# Fitting a helical minibinder to the cysteine loops of rubredoxin

A small protein built around tight loops poses an awkward chemical problem. Its surface offers little depth for burying side chains, and any backbone polar group that a binder covers gives up its hydrogen bonds to water. Here the target was a bacterial rubredoxin, and the site spanned its cysteine-bearing loops and the neighbouring strands.

Target sequence: MSPAAATARLWICEPCGFVYDPAEGDPDGGIEPGTAFEDIPEDWMCPICGATKADFRELEPGDAIPGG

Starting 93-residue minibinder: SLLMEKRMLRAIVKNNEKLAALGGLGEEDYRVIERIRRAVERGDYESAIRYFEELLRRVAEARREEPSLEKIEENMKTHFEFFKEIIARILAQ

All structures and binding changes below were computed from predicted interfaces, and none was measured.

The binder met the target with helices 1 and 4. Each variant made a single change to the reference, meaning the best design up to that point, which was initially the starting sequence.

## 1. H79F

Given H79F, the binder was predicted to bind far worse, so the change was dropped. H79, on helix 4, had hydrogen-bonded to the backbone of target C16 while lying against C16, G17 and I48. With phenylalanine, the binder could not be placed reliably. The new ring cannot make that hydrogen bond, which suggests that this spot needed a polar group.

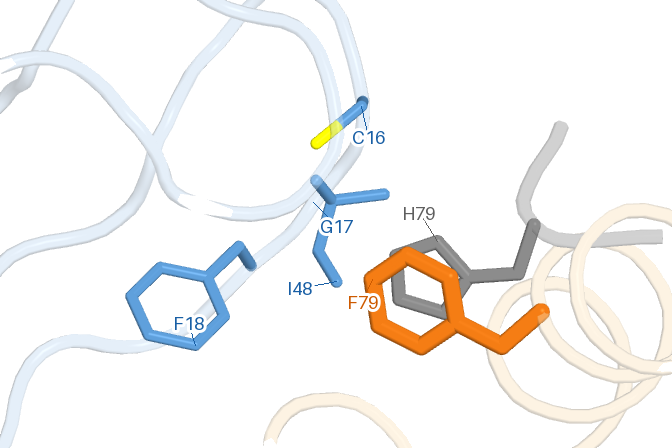
H79F beside target C16, G17, F18 and I48, with the old side chain gray, the new one orange and target residues blue. The close-ups each come from a single predicted structure, whose polar contacts are dashed; the text counts only contacts that most of the models share.

## 2. I72F

The predicted affinity of the I72F variant came out far behind the reference, which stayed in place. I72, on helix 4, had rested against target I65, whereas phenylalanine kept no consistent contact with the target. Both are hydrophobic, so shape was the likely problem: a broad, rigid ring may not fit where a compact branched chain did.

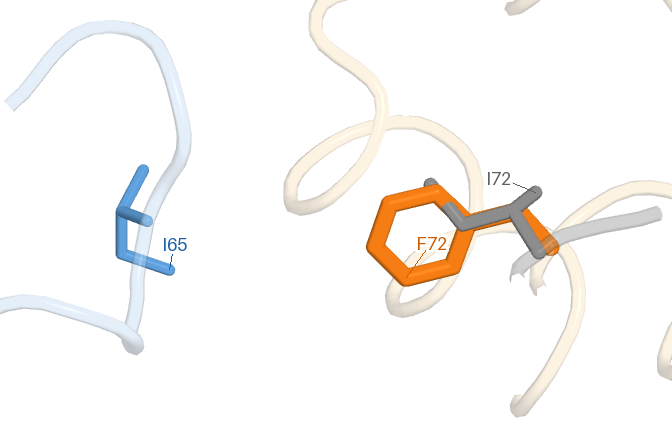
I72F shown with target I65.

## 3. L19K

Benchmarked against the reference, L19K ranked far lower for predicted binding and was discarded. L19, on helix 1, had also touched target I65. With lysine there, no dependable arrangement of the complex emerged. A charged group was probably costly in this nonpolar corner.

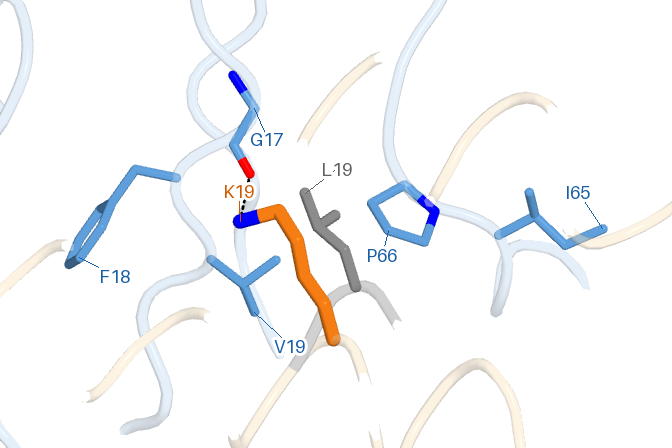
L19K near target G17, F18, V19, I65 and P66.

## 4. N75Q

Introducing N75Q sharply decreased the modelled affinity, and the reference was retained. On helix 4, asparagine and glutamine both lay against target G17, so the extra methylene bought no new partner. Meanwhile binder K71 ended up near target R57, bringing like charges together. That repulsion may have contributed, though the contacts did not fully explain so large a loss.

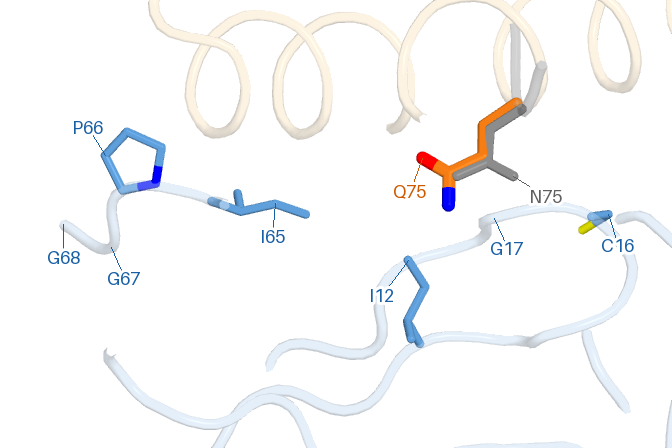
N75Q among target I12, C16, G17 and the stretch from I65 to G68.

## 5. K71S

With K71S included, the binder was expected to underperform the reference badly, so lysine stayed. The long K71 side chain on helix 4 had run along target I65, P66 and G67. Serine reached only I65, although it hydrogen-bonded to that residue's backbone.

The rest of the interface shifted too. Binder E74 touched target G67, and binder N75 and T78 gained backbone hydrogen bonds to G17 and G67, respectively. However, binder K14 lost its salt bridge to target E24, N15 its bond to G17, and T78 its contact with C16. The new bonds apparently could not pay for the disruption.

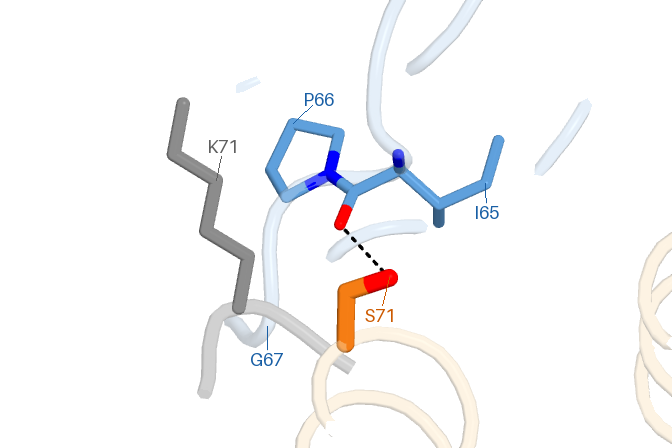
K71S alongside target I65, P66 and G67.

## 6. N75Y

Given N75Y, the binder was predicted to bind better, and this variant became the reference. Asparagine had touched only target G17. Tyrosine spread across target I12, E14, C16, G17 and I65 and hydrogen-bonded to the E14 backbone. A flat ring plausibly suits the surface over a glycine, where no side chain gets in its way, and this one linked the cysteine loop to the nearby isoleucines.

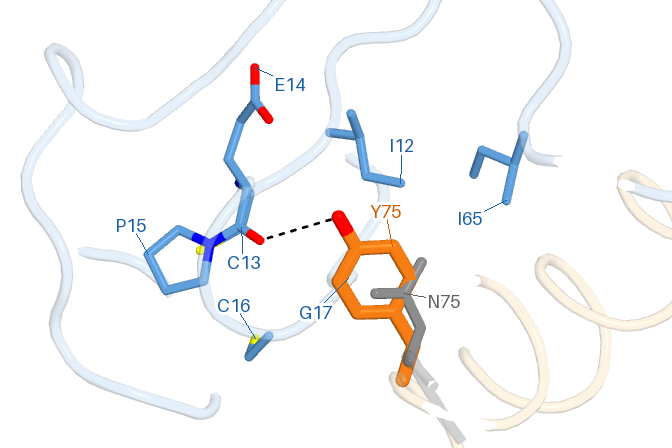
N75Y with target residues I12 through G17 and I65.

## 7. K18I

The computed affinity of K18I came out behind the new Y75 reference, and the change was set aside. K18, on helix 1, had leaned on target V19, hydrogen-bonded to its backbone and formed a salt bridge with E24. Isoleucine kept only the nonpolar contact. Lysine's combination of a hydrocarbon stem and a charged tip seemed better matched to a valine flanked by acidic residues.

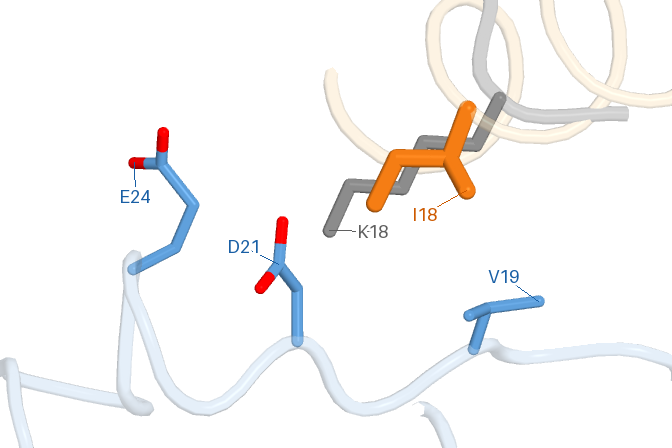
K18I near target V19, D21 and E24.

## 8. I12V

Set against the reference, I12V ranked about equally for predicted binding and was not adopted. The binder's I12, on helix 1, had met target I48, and valine did the same. One carbon fewer evidently mattered little while a branched hydrophobic side chain still reached its partner.

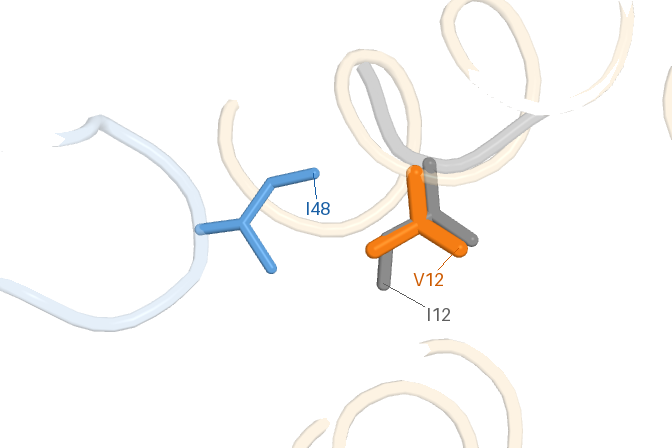
Binder change I12V next to target I48.

## 9. L19R

Introducing L19R greatly decreased the predicted affinity, so leucine stayed. In this reference L19 only grazed target G17 and I65, and arginine merely brushed G17 and F18. Binder M8, N15 and K18 picked up contacts with target I48, V19 and D21, respectively, but the backbone hydrogen bonds from N15 to G17 and from K18 to V19 disappeared. Together with L19K, this suggested that a long cationic side chain here unsettles helix 1, however lightly leucine touches the target.

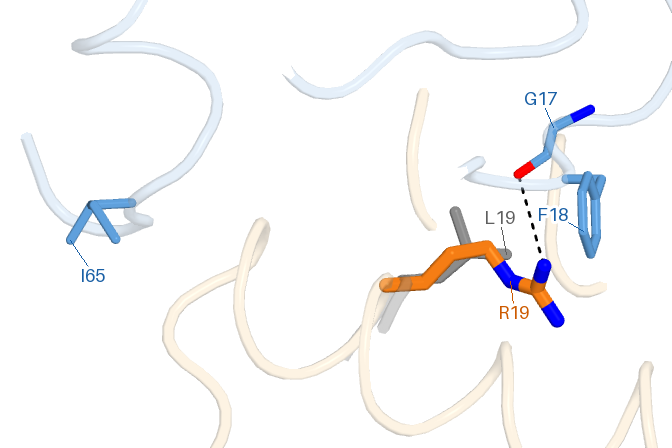
L19R close to target G17, F18 and I65.

## 10. N15R

With N15R included, the binder was expected to fall far short of the reference, and the change was dropped. N15, on helix 1, had hydrogen-bonded to the backbone of target G17 and V19 while touching F18. The arginine variant yielded no trustworthy binding geometry. Arginine donates hydrogen bonds well, but it was probably too long to stand in for a short amide so close to the strand.

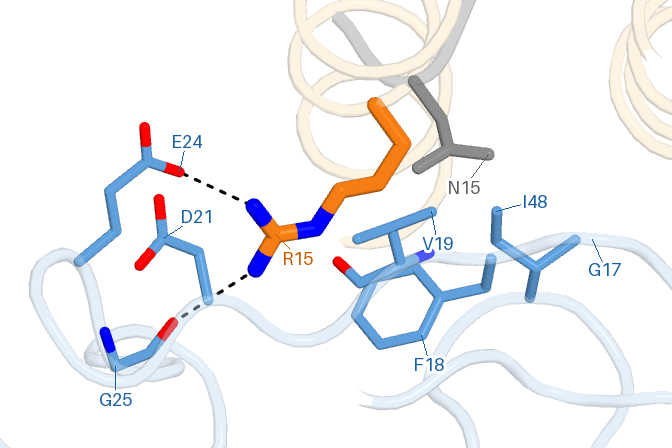
N15R facing target G17, F18, V19, D21, E24 and I48.

## 11. Y75M

Given Y75M, the binder was predicted to bind worse, so tyrosine was kept. Methionine preserved the contacts with target I12, C16, G17 and I65, but lost E14, including its backbone hydrogen bond. Hydrophobic reach therefore seemed to be only part of tyrosine's value. The comparison could not separate the contribution of its polar tip from that of its rigid ring.

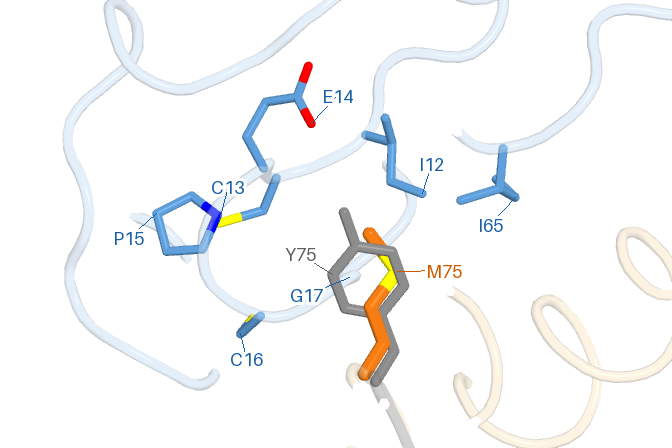
Y75M over target residues I12 through G17 and I65.

## 12. F82L

The modelled affinity of F82L came out roughly even with the reference, which remained unchanged. F82, on helix 4, had covered target I48 and C49, whereas leucine only skimmed I48. Binder A11 gained a contact with I48, perhaps making up some of the difference. An aromatic ring did not appear essential here.

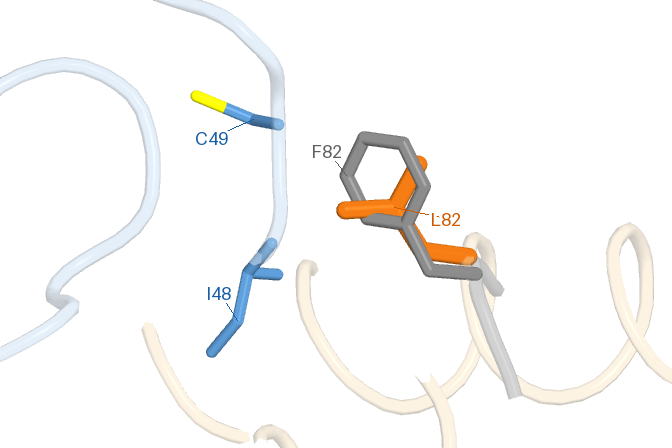
F82L beside target I48 and C49.

## 13. N15F

Compared with the reference, N15F ranked far lower for predicted binding and was discarded. Phenylalanine removed the amide that had bonded to the backbone of target G17 and V19, and the complex could no longer be modelled with confidence. Nearby target F18 might seem to invite another ring, but this result and N15R both pointed to a need for a small polar side chain.

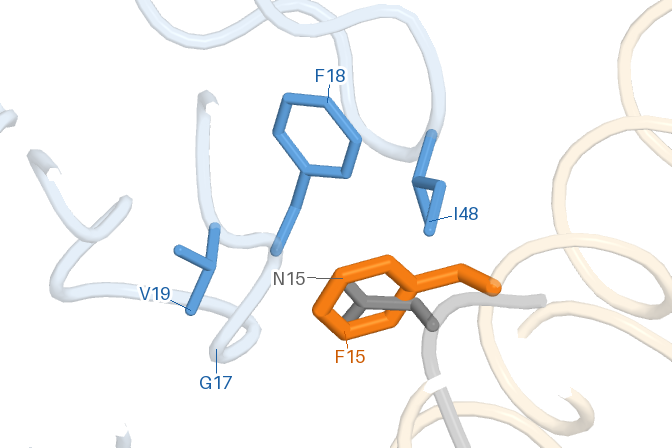
N15F adjacent to target G17, F18, V19 and I48.

## 14. I12W

Introducing I12W into the binder greatly reduced its computed affinity, so isoleucine stayed. Tryptophan still touched target I48, while binder R7 gained a salt bridge to target D28 and Y75 a hydrogen bond to E14. On helix 4, however, H79 lost contact with target C16, and F82 with I48. Since valine had been tolerated, excess bulk was the likely cause, with the indole perhaps levering that helix away.

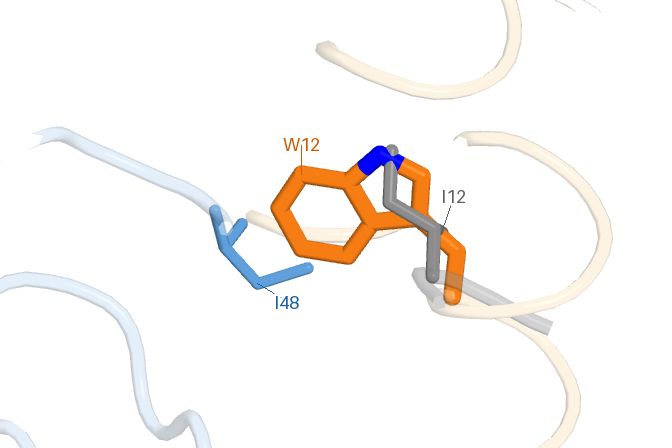
Binder change I12W next to target I48.

## 15. H79Q

With H79Q included, the binder was expected to outbind the reference, and it took over that role. In the Y75 background, histidine had lain against target C16, G17 and I48 without its original hydrogen bond. Glutamine gave up that packing but restored the bond to the C16 backbone, and binder M8 gained contact with target I48. A flexible amide may reach this backbone more easily than a ring, consistent with the polar preference suggested by H79F.

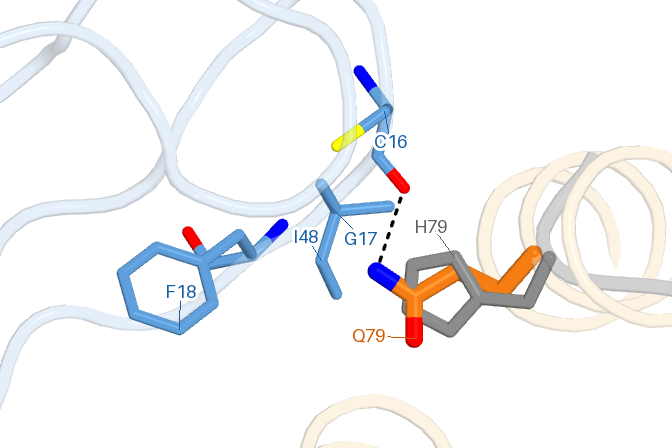
H79Q beside target C16, G17, F18 and I48.

## 16. T78Y

Given T78Y, the binder was predicted to bind worse than the Y75/Q79 reference, and the change was not kept. T78, on helix 4, had touched target C16. Tyrosine reached P15 as well, but binder M8 lost its contact with target I48. The larger ring may have tilted the binder, gaining on one loop at the expense of the other.

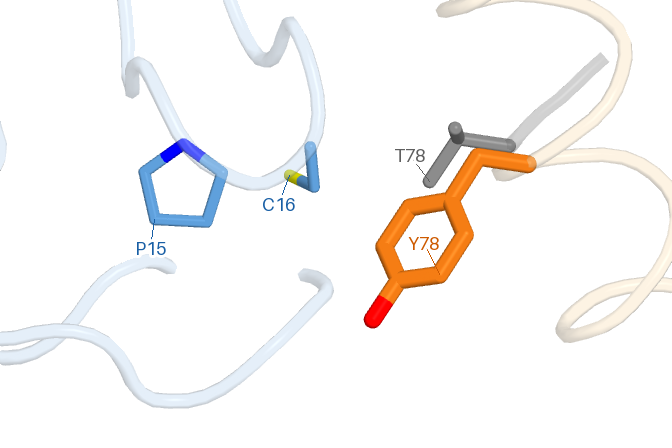
T78Y against target P15 and C16.

## What this target wants from a binder

The best design overall carried N75Y and H79Q. It was predicted to bind far better than the starting design, with a confidently modelled interface.

Final sequence: SLLMEKRMLRAIVKNNEKLAALGGLGEEDYRVIERIRRAVERGDYESAIRYFEELLRRVAEARREEPSLEKIEEYMKTQFEFFKEIIARILAQ

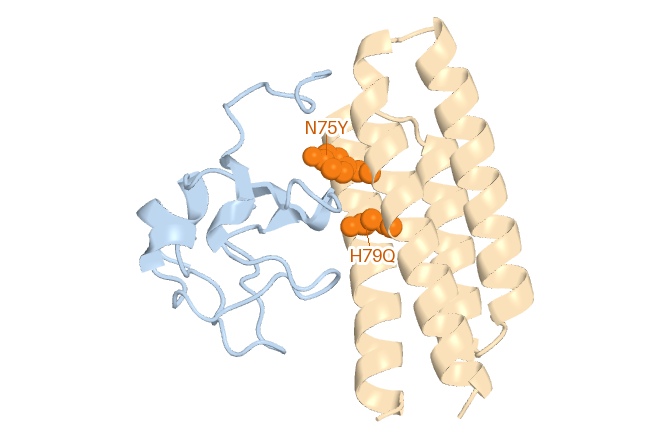
The final complex, with the target pale blue, the binder pale orange and the side chains that differ from the start shown as orange spheres.

The predictions favored compact or flexible amides facing the target's backbone: binder N15 for target G17 and V19, and Q79 for C16. At binder position 75 they favored tyrosine, spanning target I12, C16, G17 and I65. Its bond to E14 was absent from the final model, so that coverage looked like the more persistent feature.

Around this centre, they favored lysine at binder 18 for target V19 and E24, and lysine over serine at 71, alongside target I65. Aliphatic side chains suited binder positions 19 and 72. Near target I48, binder position 12 accepted isoleucine or valine, and 82 phenylalanine or leucine.

The predictions argued against extra bulk at binder positions 12, 15, 72 and 78, positive charge at 19, glutamine at 75, and a purely nonpolar side chain at 18 or 79. New contacts tended not to help when they came at the cost of established ones elsewhere in the interface.